Designing a minibinder against a Brevibacteriaceae phosphoesterase

The target, a phosphoesterase or possibly one domain of it: MLPSDSSDELLSVGVTIDIPEPYGSELRGRRLQFGDARAETIPAHITIIPPCTIPAGSWPGVREHIVEVADQTSPFTIELRGTGTFRPVSPVVFVAVANGIAHCQSLSAQLRQGVLDQDLAFPYHPHVTIAQELDDERLDIAYDALADFELSFMVHGFGVYLHGPDGEWRLQDRVHFGP

The starting design, a 67-residue minibinder: SSSSSWAGNYQLDQFIAGAFALMRALGLLSDEFLRELRDVMKEPGLSAEEKRERMRAIVERYIERAQ

Here is the predicted structure of the unmutated complex.
Amino acid sequence: MLPSDSSDELLSVGVTIDIPEPYGSELRGRRLQFGDARAETIPAHITIIPPCTIPAGSWPGVREHIVEVADQTSPFTIELRGTGTFRPVSPVVFVAVANGIAHCQSLSAQLRQGVLDQDLAFPYHPHVTIAQELDDERLDIAYDALADFELSFMVHGFGVYLHGPDGEWRLQDRVHFGP
Amino acid sequence: SSSSSWAGNYQLDQFIAGAFALMRALGLLSDEFLRELRDVMKEPGLSAEEKRERMRAIVERYIERAQ
Repeated sequence: MLPSDSSDELLSVGVTIDIPEPYGSELRGRRLQFGDARAETIPAHITIIPPCTIPAGSWPGVREHIVEVADQTSPFTIELRGTGTFRPVSPVVFVAVANGIAHCQSLSAQLRQGVLDQDLAFPYHPHVTIAQELDDERLDIAYDALADFELSFMVHGFGVYLHGPDGEWRLQDRVHFGP
Repeated sequence: SSSSSWAGNYQLDQFIAGAFALMRALGLLSDEFLRELRDVMKEPGLSAEEKRERMRAIVERYIERAQ
């Protein structure tokens, strides 16, 4: 038997802020209407920590750190307004974060300690993807359809997701901010 | 979406978001810059990490040139 398998196990950890209802479902439904099947399983969200691979044995300590950061964070406001695109570099259209960028950046930076500290090379920048890997006609439709979208909401916490060997992202916990 | 490439592709999207925001703020989000990044993204055989490294070098060069 080759017993080193438990020490070699990896997990992928991600942290997101979900868009509050009913607007989260509205954006998710629009993403499906544009033809982006990813929205069948992925809700509208702002990524705070993109998927980060860690040793499975590190997870209890990582979870404790995440809870500590959340406990030290106060609720803050996010404003979403209008659309942008990463074309021609990447076939992505997104709803822009117009306010709360610095708070999202601070939260991301505080979470990125130890095994979660991955080299991103550039500053983290929040956004809400609403269409990805579609042809230009469909991406133009998405860009125009949500060009006047606007939403302001208070953020009280975030979701933590794990991606195991079965290939699926699963919500592990919803973590609430301090008072 | 494939589990083998999921994390790498997602981190590329975050890198691109950061690069766009930075270069827009500096007034350096030119067509020439965007074409160079697009060419890296389209090059066959590069891993996500290799793409990030090459795009980082491009961003740094444009910033240095503008100083």

The binder lay against a site built mostly from loops. Its first helix ran past the target's P50 and P51 toward F86, V89, F122 and H125. Its second helix rested on the target's P88 and V89, and its third met D119, A121 and F122.

All structures here, and every gain, loss or tie, were estimated by computation and not measured. Each design was made from the best one so far, called the working design, and compared with it.

Design 1. Following Y10L+G18W+F20M, predicted affinity for the target decreased relative to the working design. L10 still lay against the target's P51. W18 pressed on the target's F122 and P123, which glycine had only grazed, while M20 kept F86 but lost V89. The binder's D13 gained a hydrogen bond to the target's S90, but Q11 lost its bond to Q118, and F15 and L22 left the target's A121 and F122, respectively. The bulky indole may have displaced its neighbors, although the three edits could not be separated.

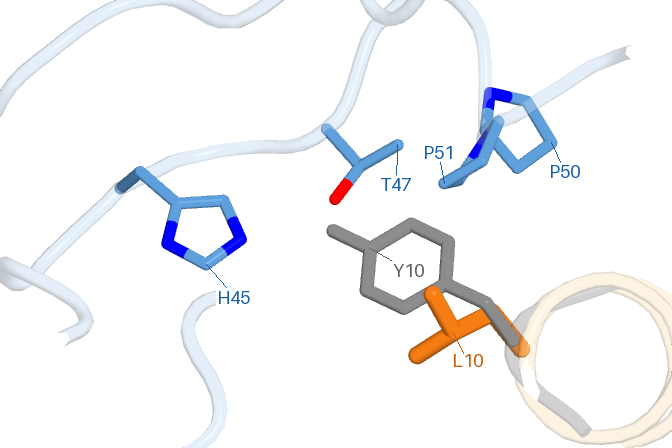
Y10L, with the old side chain in gray, the new one in orange and the target's H45, T47, P50 and P51 in blue. Throughout, dashed lines are the polar contacts of just the one model drawn; the text counts only contacts that most of the models share.

Design 2. Following Y10E+L37I, the modelled complex was less stable. E10 retained the tyrosine's contact with the target's P51, added P50 and hydrogen-bonded to T47. I37 touched the target's V89, as leucine had, and the binder's Q11 again lost its bond to the target's Q118. These contacts did not clearly explain the decline. A β-branched residue may have fitted the second helix less well than leucine.

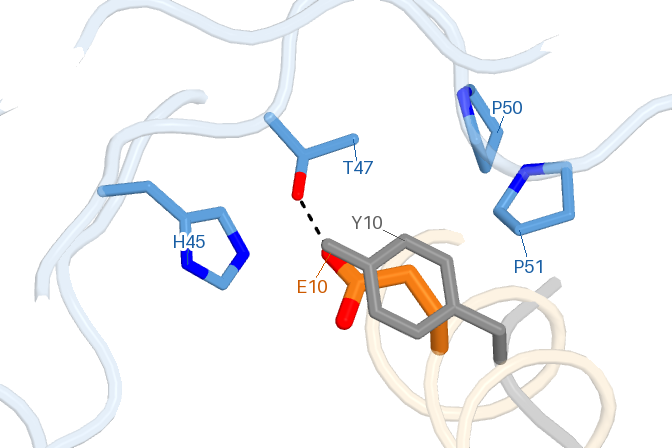
Y10E beside the target's H45, T47, P50 and P51.

Design 3. With I16H+L37D, the working design remained by far the better predicted binder. The variant could not be placed reliably, so its contacts were unknown. Previously, I16 had covered the target's F86 and V89, and L37 had shared V89. Burying polar or charged groups against such side chains costs hydration without supplying hydrogen-bond partners, a likely reason for the loss.

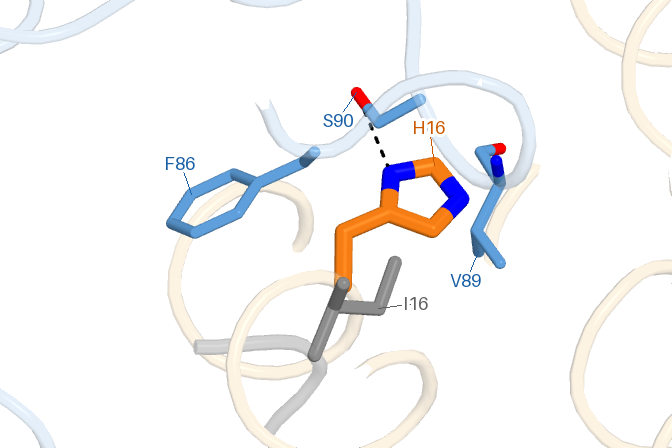
I16H near the target's F86, V89 and S90.

Design 4. Q14N+A17I lowered predicted affinity sharply. Alanine 17 had touched only the target's F86, whereas isoleucine also reached F94, H125 and H127. However, N14 lost the glutamine's contact with the target's P50, and the binder's Q11 lost its hydrogen bond to the backbone of P51. One reading was that isoleucine overfilled a tight space and levered the helix away from those prolines.

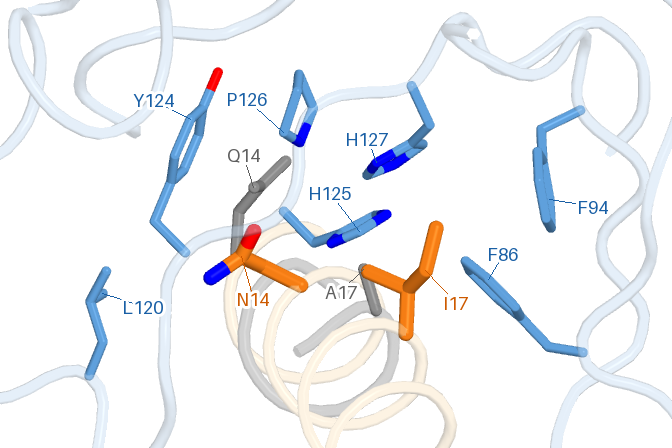
Q14N+A17I among the target's F86, F94, L120, Y124, H125 and H127.

Design 5. After Y10L+G18I, the computed complex was much less stable. L10 preserved the contact with the target's P51, and I18 lay across F122, P123, Y124 and H125, where glycine had made little contact. As in design 1, the binder's Q11 and F15 parted from the target's Q118 and A121. Position 18 seemed to have little spare room, but both designs also carried Y10L, which could have contributed.

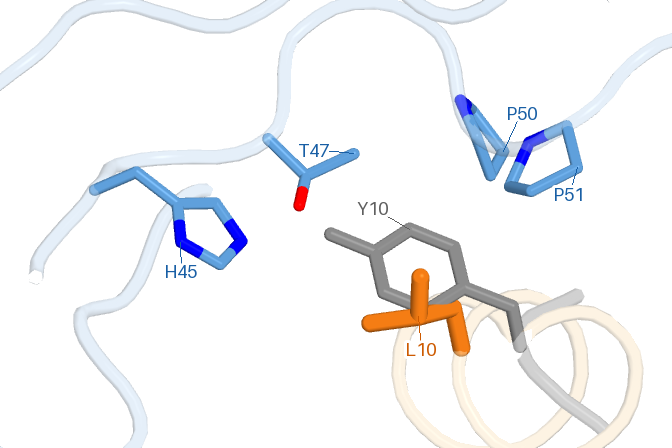
Y10L alongside the target's H45, T47, P50 and P51.

Design 6. F20Y+L37Y left the working design far ahead in predicted binding, and no dependable arrangement of the complex emerged. F20 had rested on the target's F86 and V89, and L37 on V89. Each tyrosine brought extra size and a hydroxyl group to this nonpolar patch, so crowding or an unsatisfied polar group may have been responsible.

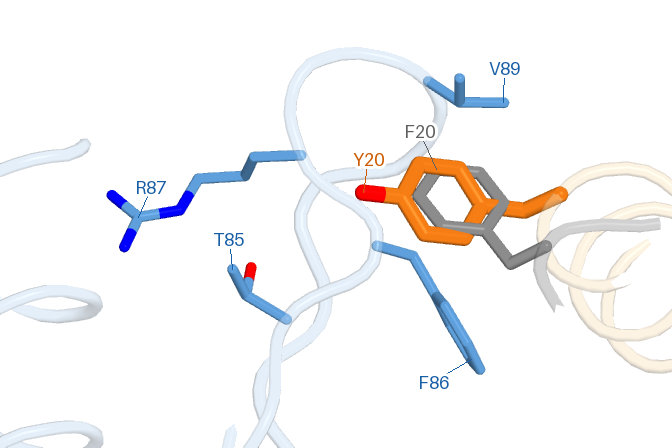
F20Y near the target's T85, F86, R87 and V89.

Design 7. With W6A+F20M, predicted affinity was roughly maintained. A6 gave up the tryptophan's contacts with the target's I42 and W169 and only brushed H163. M20 covered both F86 and V89 on the target, as phenylalanine had. The binder's L22 gained the target's P123, while F15 lost A121. Unless the edits offset each other, the tryptophan contributed little and a flexible nonpolar chain could serve at position 20. The starting sequence remained the working design.

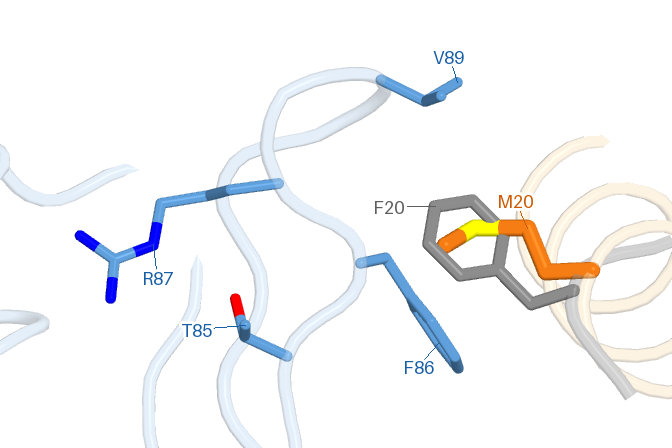
F20M beside the target's T85, F86, R87 and V89.

Design 8. Following S4L+D13I, the complex was predicted to be more stable, and this became the working design. Position 4 had no lasting contact with the target before or after. D13 had hydrogen-bonded to the target's Q132, whereas I13 settled against F86 and V92, and the binder's L34 gained V89. Replacing a carboxylate with a hydrocarbon beside this patch was the likelier source of the gain, though it was not tested alone. The binder's W6 lost the target's I42 and Q11 lost Q118, so that hydrogen bond appeared dispensable.

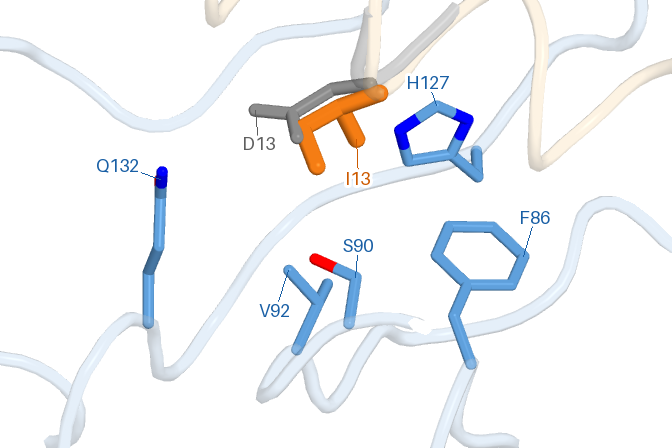
D13I among the target's F86, S90, V92, H127 and Q132.

Design 9. With Q14N+F15V, the working design was outperformed in predicted binding, and both edits were carried forward. In the working design, Q14 had touched the target's P50 and Y124 and hydrogen-bonded to the backbone of H125; N14 kept only P50. Position 15 moved from the target's F122 and P123 to L120 and F122. The binder's Q11 lost P50, but R52 now lay against the target's D119 and A121 and bonded to the D119 backbone. The smaller valine may have let the third helix approach. Since Q14N appeared here too, A17I became the likelier cause of the loss in design 4.

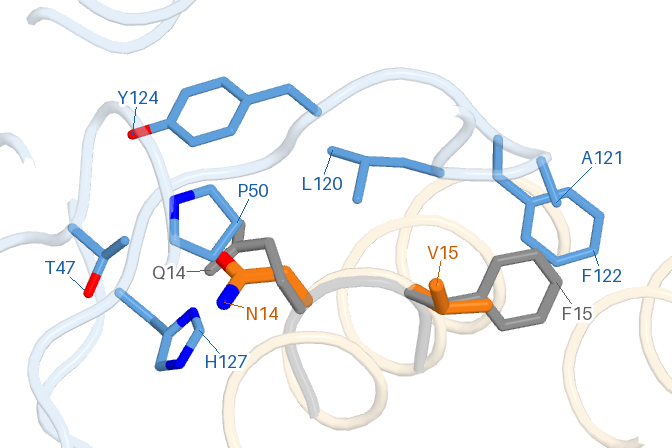
Q14N+F15V with the target's T47, P50, L120, A121, F122, Y124 and H127.

Design 10. Following Y10H+V15I, predicted affinity stayed about level, and neither edit was kept. H10 lacked the hydrogen bond that tyrosine had by then made to the target's H45, but still covered T47 and P51. I15 touched the target's L120 and F122, just as valine did. These conservative replacements apparently preserved the packing that mattered.

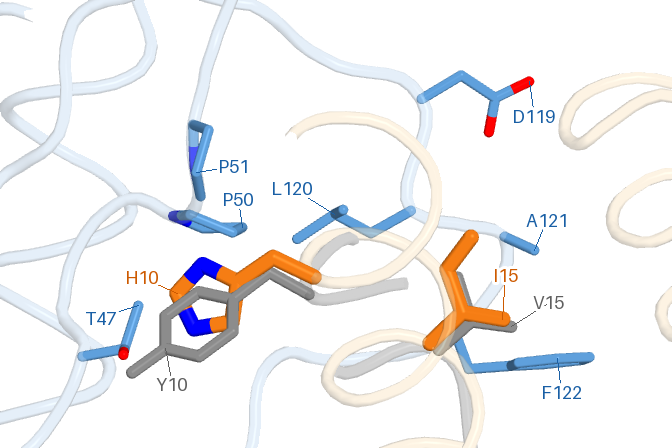
Y10H+V15I near the target's T47, P50, P51, L120 and F122.

Design 11. V15Y+V59W made the modelled complex far less stable, with no trustworthy placement of the binder. Both valines had touched the target's F122, and V15 also L120. Two large rings converging on one phenylalanine probably exceeded the available space. Position 15 had accommodated phenylalanine earlier, but with valine at position 59.

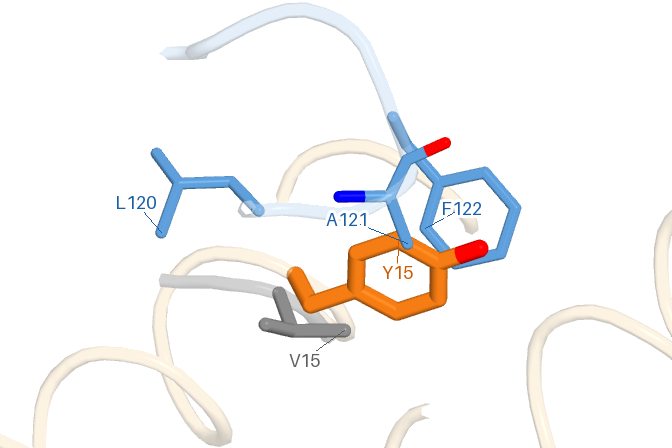
V15Y, laid onto the earlier design's pose, with the target's L120, A121 and F122.

Design 12. W6E+N9K+Y10E surpassed the working design as a predicted binder and replaced it. E6 exchanged the tryptophan's packing on the target's P51 and W169 for a salt bridge with the target's R38. K9 formed a salt bridge with the target's E133, where asparagine had made no steady contact. Each also sat near a like charge on the target, E6 near E133 and K9 near R38. E10 hydrogen-bonded to the target's T47 in place of H45 and stayed on P51, which the binder's A7 now touched too. Complementary charges plausibly outweighed the repulsions. Y10E had also been part of the decline in design 2, so the credit belonged to the combination.

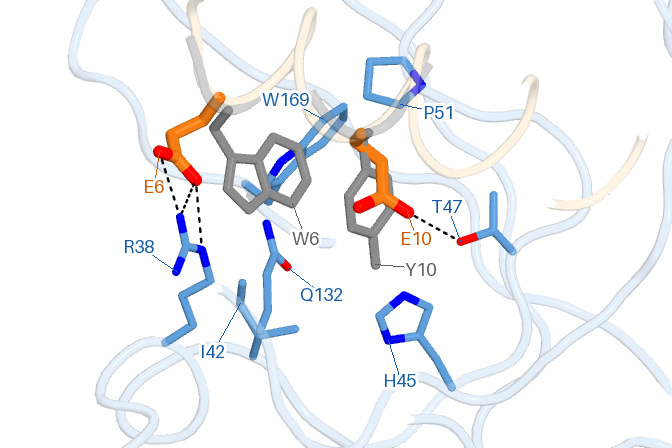
W6E+Y10E with the target's R38, I42, H45, T47, P51 and W169.

Design 13. After N14T+A21Q, affinity was predicted to be essentially unchanged, and the working design stood. T14 touched the target's P50 as asparagine had, and Q21 touched H125 as alanine had. With no partner gained or lost, both positions seemed tolerant of these neutral polar side chains.

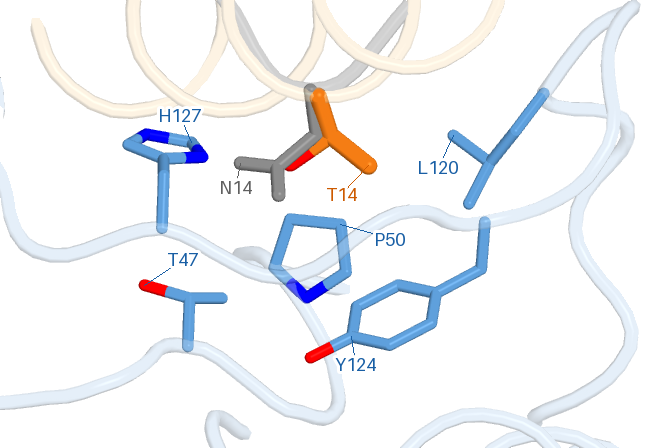
N14T beside the target's T47, P50, L120, Y124 and H127.

Design 14. Following V15I+L37Y+R38W, the predicted complex was much less stable. I15 kept the target's L120 and F122, and Y37 kept V89. At binder position 38, tryptophan added the target's V89 to the arginine's contact with P88. The binder shifted, however: its L34 left the target's V89, and its R52 no longer lay against D119 and L120. V15I had been tolerated in design 10, which pointed to the new rings on the second helix as a likely wedge.

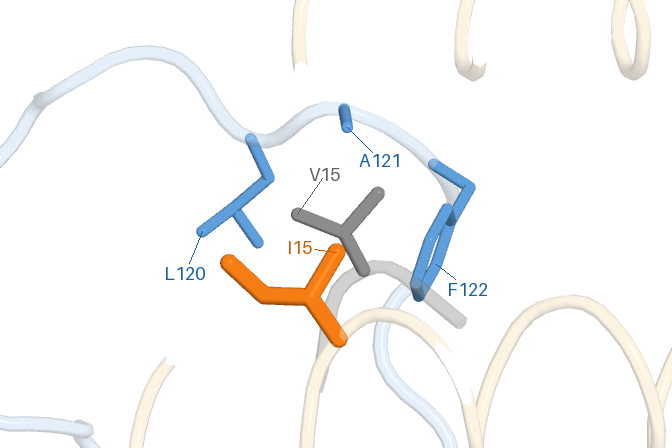
V15I near the target's L120, A121 and F122.

Design 15. With I13F+I16Q, the working design was predicted to bind far better than the variant, whose position on the target was uncertain. I13 had covered the target's F86, V92 and Q132, and I16 had covered F86 and V89. As in design 3, a polar residue at position 16 accompanied a large loss, although phenylalanine could also have been too big for position 13.

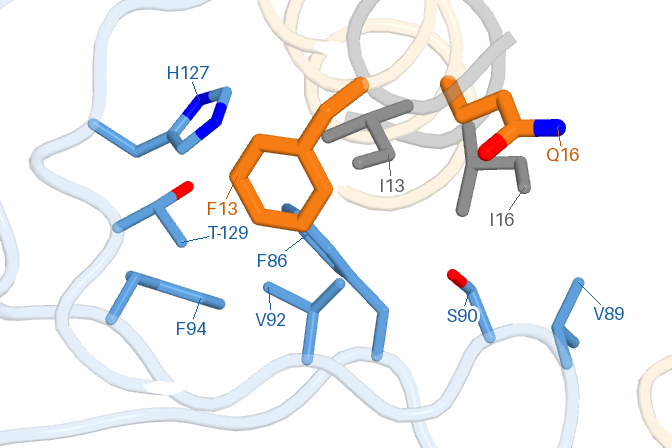
I13F+I16Q, laid onto the earlier design's pose, with the target's F86, V89, S90, V92, F94 and H127.

Design 16. I13W+R56W reduced predicted affinity greatly. W13 retained the target's V92 and Q132 but lost F86. W56 touched the target's A121 and F122, giving up the arginine's salt bridge to D119 and hydrogen bond to the A121 backbone. The binder's L22 gained the target's P123, but V15 lost L120, M41 lost V89 and R52 lost its bond to the D119 backbone. The indoles probably loosened both the nonpolar packing and the polar anchoring, in unknown proportions.

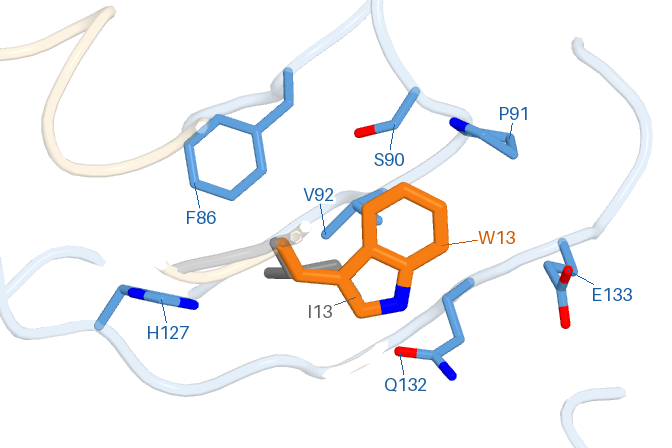
I13W among the target's F86, S90, P91, V92, Q132 and E133.

Design 12 was the best overall. It carried S4L+W6E+N9K+Y10E+D13I+Q14N+F15V, had a confidently modelled interface and was predicted to bind far better than the start.

Its sequence: SSSLSEAGKEQLINVIAGAFALMRALGLLSDEFLRELRDVMKEPGLSAEEKRERMRAIVERYIERAQ

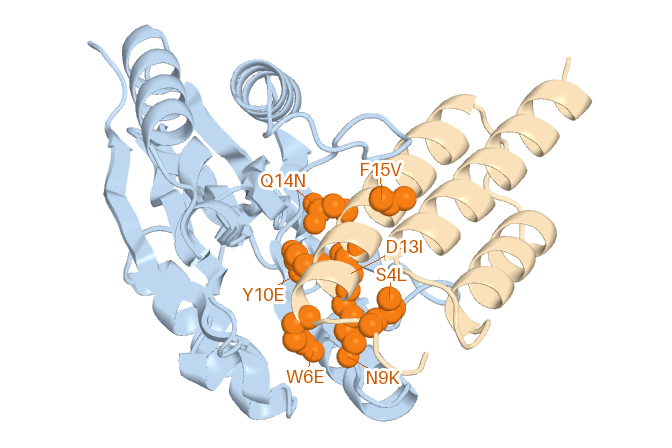
The final complex, with the target in pale blue, the binder in pale orange and the side chains that differ from the start as orange spheres.

The predictions favored a close nonpolar fit around the target's F86, P88, V89 and V92. Isoleucine suited binder positions 13 and 16, with alanine at 17, phenylalanine or methionine at 20, and L34, L37 and M41 supporting them from the second helix. Against the target's L120 and F122, they favored valine or isoleucine at binder position 15, with V59 alongside.

Around those patches, the favored design offered polar partners. Its E6 and K9 paired with the target's R38 and E133, its E10 and Q11 bonded to T47 and the P51 backbone, and its R52 and R56 held the loop around D119. Binder positions 14 and 21 allowed some variation.

The predictions argued against polar residues at binder position 16, replacing L37 or R56 with the residues tried, enlarging A17 or G18, and adding large rings at 13, 38 or 59. Each warning came from combined edits, but together they suggested that this target preferred side chains of the right size to those that simply touched more of it.